Replacements in a minibinder against an MmcQ/YjbR family DNA-binding protein

The target was an MmcQ/YjbR family DNA-binding protein from the Terrabacteria group, or possibly one domain of it.

Target sequence: MTFAQLRLLCLSLPEVEERETWGEATFRVREKIFLMGSPEGERVSVKASLDDQAGLIEMDPSTFAISAYTGRYGWVTVTLETVAPDLMHRLVTAAWKRTATKRAVAQYEAAATSSTPGAAPPSAGTSARSRAGAPRLRTPRSSR

Starting binder sequence: SEERERIRREVSRAVSRYFLGLEIAREEQGIAMTEEEEEAELLGLSREAKNFIRERLRRQGISRRTIREALELLAEMFAERVREYRRRRRQ

Co-folded model of the target and the binder:
Amino acid sequence: MTFAQLRLLCLSLPEVEERETWGEATFRVREKIFLMGSPEGERVSVKASLDDQAGLIEMDPSTFAISAYTGRYGWVTVTLETVAPDLMHRLVTAAWKRTATKRAVAQYEAAATSSTPGAAPPSAGTSARSRAGAPRLRTPRSSR
Amino acid sequence: SEERERIRREVSRAVSRYFLGLEIAREEQGIAMTEEEEEAELLGLSREAKNFIRERLRRQGISRRTIREALELLAEMFAERVREYRRRRRQ
């Protein structure tokens, strides 16, 4: 995908603004960065978790890498040319959910479930899978 | 030269990336740093940026002399960004 496509994706999310900082494009919600990169660059960095970072790199090390410095906080660097657009959409949305207010996330998730016309099944108690906060998925045990 | 200009751009991007990383690190910590803690963080940040550039250029086969010049440039850019960062915080 292109940076222009990524910009539109980021700005489609509630309360997101783009701001240039230190010569880099940054995408923020609540003034907090969740995605950054050069518009002319091949790669961007996106907020994730340490578990997701490791899984992405294992899955496709030519597309995903540990971000310099911020990688210690679970940020992942993504090559835009080779990332699957649907996967990038999911990564950007997850980064936004980790950074936005619970209210904004709930509003976003409510709008997503109501996009289906009146043929939708009754809403059964919805525990949103996109709730903020990463589950603890890994332990240091060698039995994995 | 084209090589010199490419290296200048790599240094500039590295400085920018590490300064954005400082903002992210402060958000992850969630508490205000003292002036002494901030100074230690900035020194560590500068060292990490230098190590990143040194190793990256070494792997590209860049000469030791050119790497030294790149690290001097990095130090200058970093120092200017520290001054600007501090002005913004005092505002």

All structures and binding effects described here were computed, and none was measured.

The first mutant carried L20S, in binder helix 1, where the leucine had packed against target T21, W22, E24, T26 and M36. It underperformed the starting design in silico. Serine retained only M36, probably because it was too short and polar to fill the site.

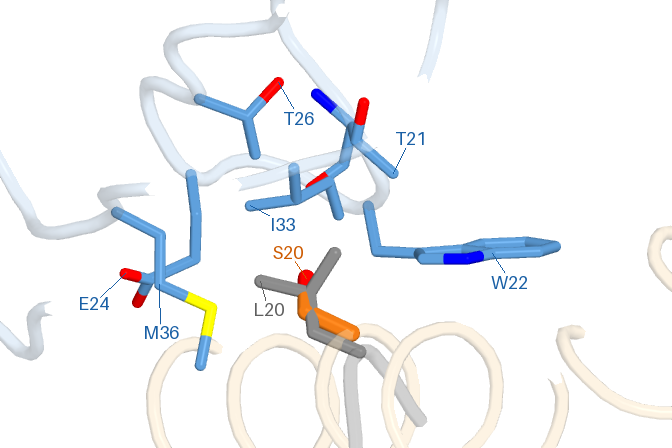
L20S beside target T21, W22, E24, T26 and M36, with the old side chain in gray, the new one in orange and target residues in blue. These views use one predicted model apiece and draw its polar contacts as dashes; some don't hold up in repeat predictions, and the text doesn't count them.

L20I replaced the same leucine with its isomer. Predicted binding was stronger, and this mutant became the running best. Isoleucine touched the same target residues as leucine had, so the contacts did not explain the gain, though its branching may have fitted the site more closely.

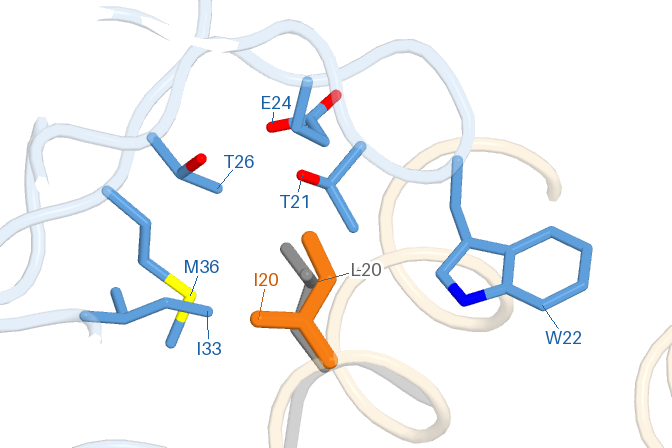
L20I among target T21, W22, E24, T26 and M36.

Y18A removed a helix 1 ring that had rested on target loop residues A68 and Y69. The predicted effect was positive, and Y18A was carried forward. Alanine still touched target Y69, which gained hydrogen bonds involving the backbone of binder A14 and, through its own backbone, binder E48, along with packing from binder A49. Binder E41 lost its hydrogen bond to Y69, and binder I20 lost target W22. The smaller side chain probably let Y69 settle between helices 1 and 2.

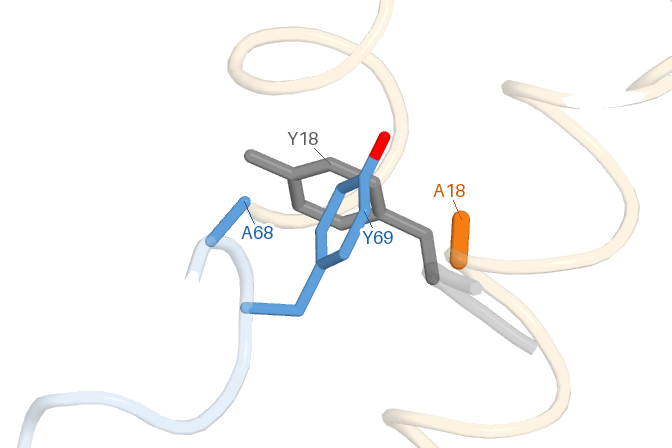
Y18A with target A68 and Y69.

E28W+E41V+L45P altered helices 1 and 2. Binder E28 had formed a salt bridge with target K47, packed on Y73 and hydrogen-bonded to W75, while binder E41 had paired with target R72 and binder L45 had lain against target Y69. The modelled interaction got far weaker. Tryptophan reached target K32, I33, K47 and T99, but both salt bridges vanished and proline only grazed Y69. Lost charge pairing and a proline-distorted helix were both plausible causes.

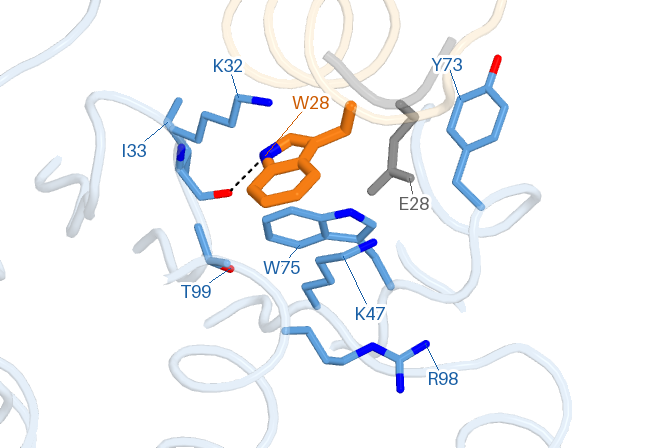
E28W with target K32, I33, K47, Y73 and W75.

In R13K+F19E, both in helix 1, the original arginine had brushed target E24 and S38, and the phenylalanine had packed on target W22. The pair was computed to be strongly unfavorable. Lysine made the same faint contacts and glutamate stayed on W22, but binder A14, I20 and E84 lost contacts with target Y69, T26 and W22, respectively. A charge in place of a nonpolar ring was the likelier culprit, although this mutant did not separate the two replacements.

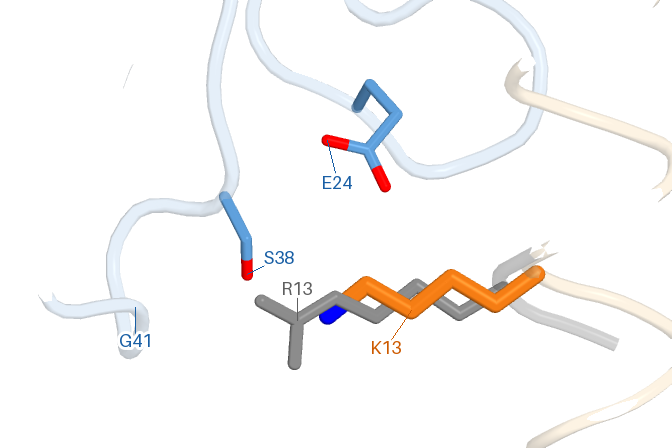
R13K near target E24 and S38.

A14F+E27K+E48D changed two binder residues that had hydrogen-bonded to target Y69, A14 and E48, along with E27, which had packed on target K32. Predicted binding was weaker. Phenylalanine packed on Y69 without the backbone hydrogen bond, aspartate made no lasting contact, and lysine hardly met K32. The shorter acid may have fallen out of reach, and the two lysines may have repelled each other.

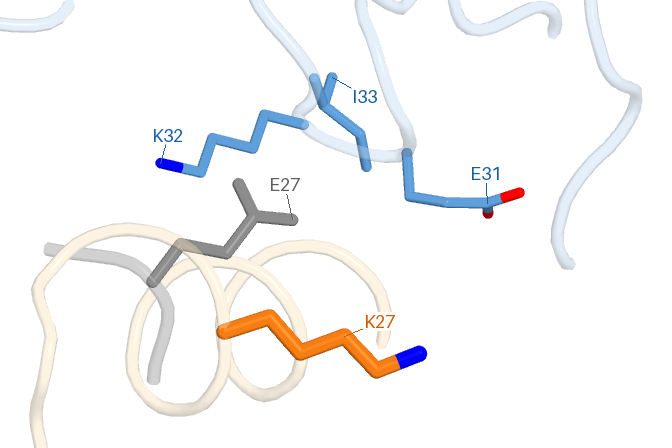
E27K beside target E31, K32 and I33.

A18G+A25V replaced helix 1 alanines that had touched target Y69 and Y73, respectively. The mutant underperformed the running best in silico. Valine remained on Y73, whereas glycine barely reached Y69 and binder A49 lost that tyrosine too. Removing the methyl group may have left a gap or loosened the helix, but valine's share was unknown.

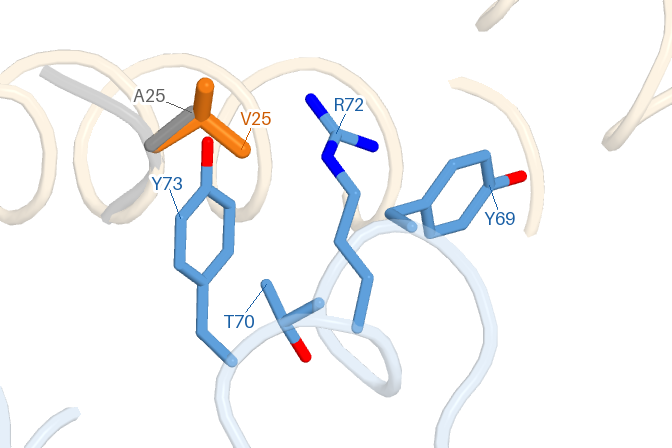
A25V with target Y69, T70, R72 and Y73.

E23M removed a helix 1 glutamate that had formed a salt bridge with target R28 and packed on I33. Its predicted effect was negative. Methionine lay against target W22 instead, while binder A14, I20 and E84 lost contacts with target Y69, T26 and W22. The new nonpolar contact apparently could not make up for the charge pair.

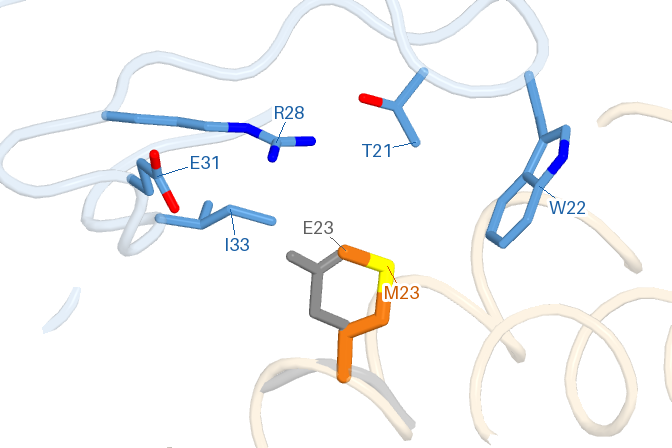
E23M with target W22, R28 and I33.

A25I+E27Q revisited the binder alanine on target Y73 and the binder glutamate on target K32. This mutant outperformed the running best in silico and took its place. Isoleucine packed on Y73, and glutamine kept K32 while adding packing on target I33 and a hydrogen bond to its backbone. Binder Q29 also gained a hydrogen bond to Y73. Fuller coverage of the ring and the amide's ability to donate a hydrogen bond could each have contributed.

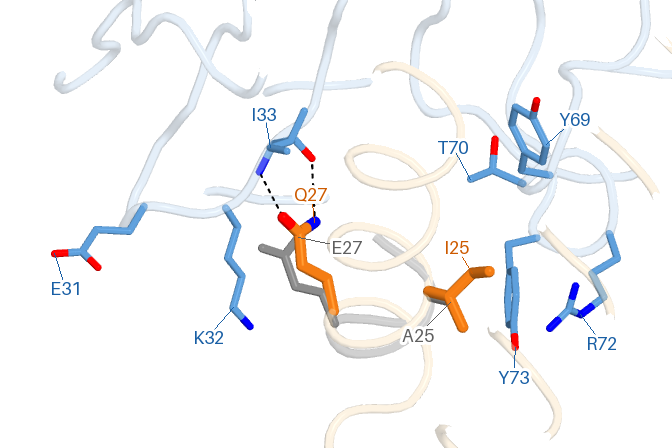
E27Q and A25I with target K32, I33 and Y73.

R17V replaced a helix 1 arginine that had packed and formed a salt bridge with target E24. Predicted binding was essentially unchanged, and arginine was kept. Valine touched target M36 and Y69 instead, so nonpolar packing may have offset the lost salt bridge.

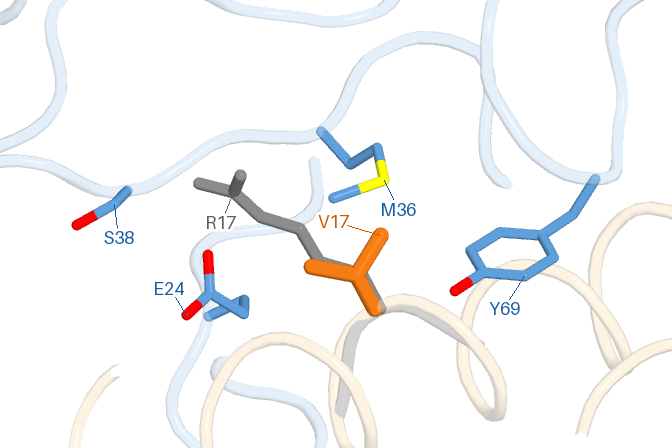
R17V with target E24, M36, S38 and Y69.

R13K was then made alone, at a point when the arginine only skimmed target E24. The predicted effect was neutral, and the replacement was not adopted. Lysine lay loosely near target E24, S38 and E40, preserving the positive charge. This pointed toward F19E as the cause of the earlier pair's decline, although the background had changed since.

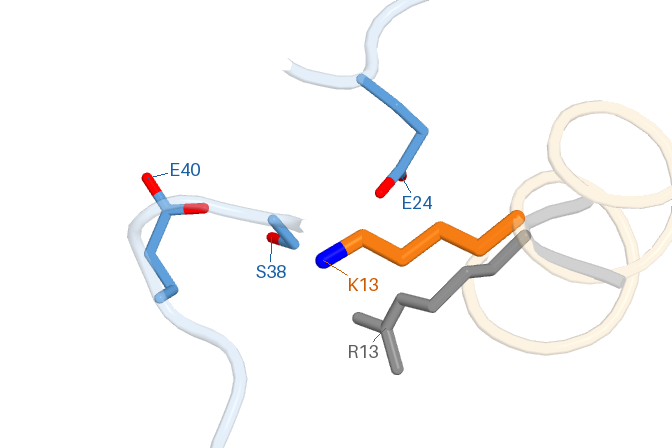
R13K near target E24, S38 and E40.

E23H+E28S+R88W removed the binder glutamates paired with target R28 and K47, plus a helix 3 arginine that had rested on target W22. Predicted binding was much weaker. Histidine scarcely touched R28 and I33, serine scarcely touched Y73, and tryptophan found no stable partner. Binder Q27 also lost its packing on target K32 and I33. Giving up both salt bridges probably loosened this end of helix 1, though no replacement was isolated.

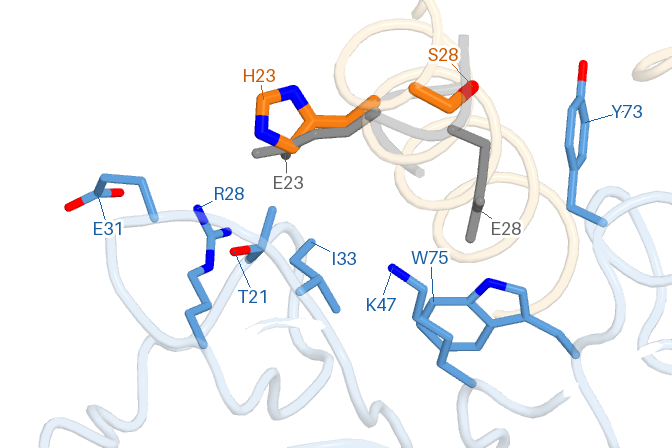
E28S and E23H with target R28, I33, K47, Y73 and W75.

R81E reversed the charge of another helix 3 arginine lying on target W22. It was computed to be unfavorable. Glutamate still touched the ring, but binder S16 lost its hydrogen bond to the W22 backbone, binder E84 came away from W22, and binder I20 lost target T26. A long cationic side chain likely suited the electron-rich indole better than an acid did.

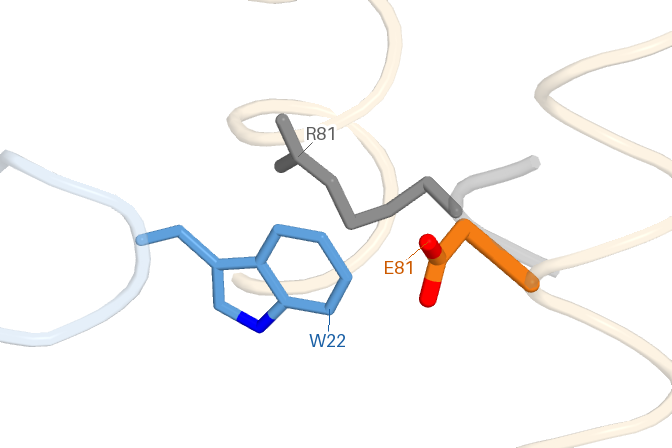
R81E beside target W22.

A18F put a ring where the binder alanine had touched target Y69. The modelled interaction got weaker. Phenylalanine packed on Y69, binder I25 gained target Y69 and T70, and binder E41 regained its hydrogen bond to Y69, while binder Q29 lost its bond to target Y73. Despite the added contacts, the bulk probably held Y69 in a less favorable position, as the original tyrosine may have done.

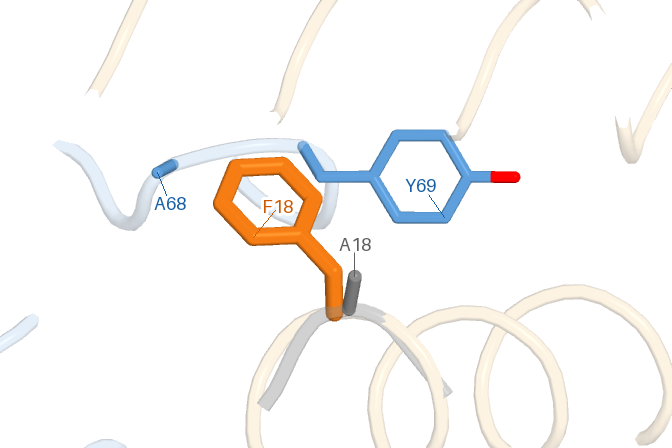
A18F with target A68 and Y69.

A14V+F19M+F52I changed three nonpolar binder residues. A14 had hydrogen-bonded through its backbone to target Y69, F19 had packed on target W22, and F52, in helix 2, had no persistent target contact by then. The predicted effect was positive, and all three entered the running best. Valine and methionine preserved the existing contacts, while isoleucine added packing on Y69. A more complete enclosure of that tyrosine was a plausible reason, but the credit could not be divided.

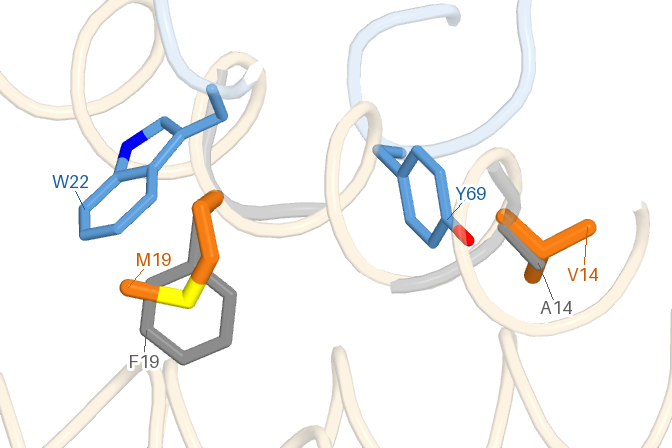
F19M and A14V with target W22 and Y69.

E23L+I25V+L45A replaced the binder glutamate paired with target R28 and shortened the side chains on target Y73 and Y69. The mutant underperformed in silico. Leucine packed on target W22 and I33 with no salt bridge, and the smaller residues kept their partners, but binder V14, A49 and I52 all lost contacts with Y69. The missing charge, as in E23M, and thinner packing around the tyrosines could both have mattered.

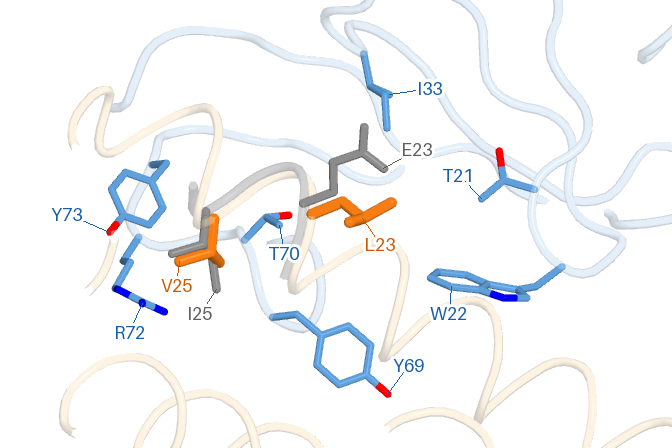
E23L and I25V with target W22, I33, Y69 and Y73.

A18M+Q29F enlarged the binder alanine on target Y69 and replaced the helix 1 glutamine hydrogen-bonded to target Y73. Together they were computed to be unfavorable. Methionine packed on Y69, phenylalanine made only glancing contact with Y73, and binder E28 lost its hydrogen bond to target W75. Crowding at position 18 would fit the earlier mutants, though the lost hydrogen bonds offered another explanation.

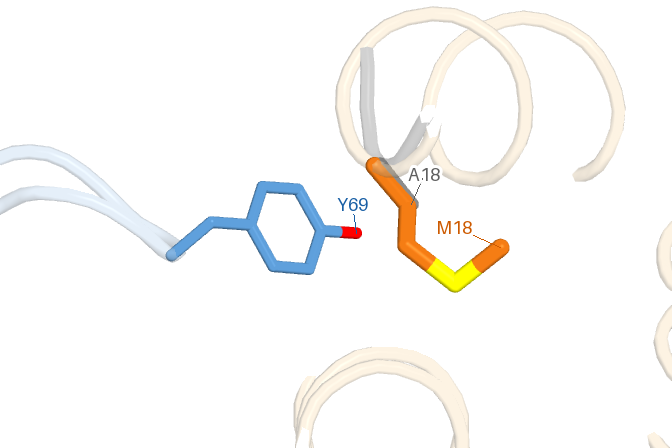
A18M beside target Y69.

R88A+R89A trimmed two helix 3 arginines, of which only R88 had packed on target W22. The modelled interaction stayed about the same, and both arginines were retained. Neither alanine held a target contact, suggesting that the touch from R88 was dispensable.

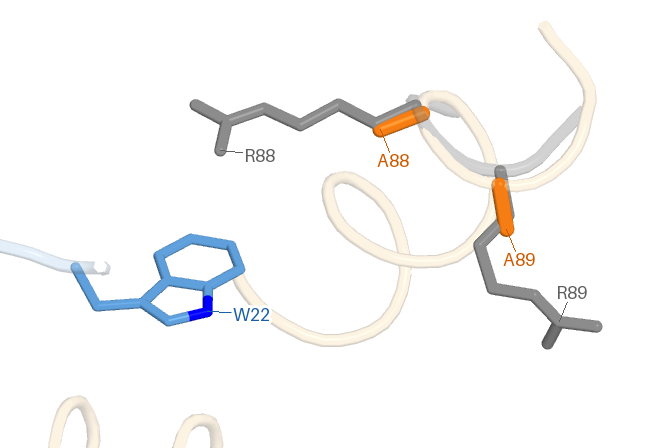
R88A and R89A with target W22.

G21D added an acid in helix 1 where glycine had just brushed target Y69 and T70. Predicted binding was weaker. Aspartate packed on T70, but binder V14 and A18 lost their contacts with Y69, and binder R17 lost its salt bridge with target E24. The charged side chain probably kept the helix from lying close to the target.

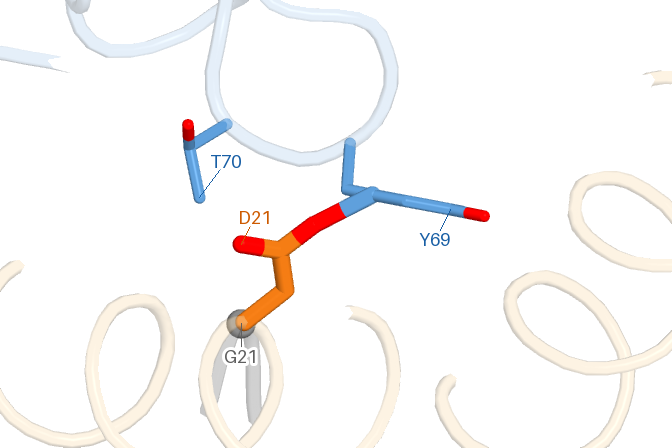
G21D with target Y69 and T70.

The best design overall combined A14V, Y18A, F19M, L20I, A25I, E27Q and F52I. It far outperformed the starting design in silico, and its interface was predicted with confidence.

Final binder sequence: SEERERIRREVSRVVSRAMIGLEIIRQEQGIAMTEEEEEAELLGLSREAKNIIRERLRRQGISRRTIREALELLAEMFAERVREYRRRRRQ

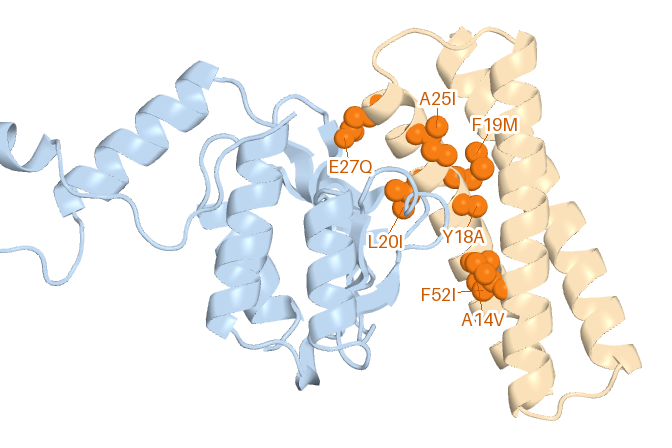
The final complex, with the target in pale blue, the binder in pale orange and side chains that differ from the start as orange spheres.

The predictions favored a binder whose first helix carried most of the interface, supported by helix 2 at target Y69 and helix 3 at target W22. At binder position 20, isoleucine was preferred to leucine, and leucine to serine, for the patch around target T21, T26 and M36. Target Y69 was best accommodated by alanine at binder position 18 and glycine at 21, with V14, L45, E48, A49 and I52 around it. Target W22 was favorably surrounded by a nonpolar residue at binder position 19, a hydrogen-bonding serine at 16 and arginine at 81.

The predictions also favored keeping binder glutamates 23 and 28 opposite target R28 and K47. Nearby, the preferred combination put binder I25 and Q29 on target Y73 and binder Q27 against the backbone of target I33, although these positions were changed only in groups. Binder positions 13, 17, 88 and 89 tolerated the conservative or smaller residues tried there. The computed results argued against rings at 18, acids at 21 or 81, and removing the acid at 23. Less certainly, because they came in combinations, they argued against glycine or methionine at 18, an acid at 19, lysine at 27, losing the acid at 28 and proline at 45.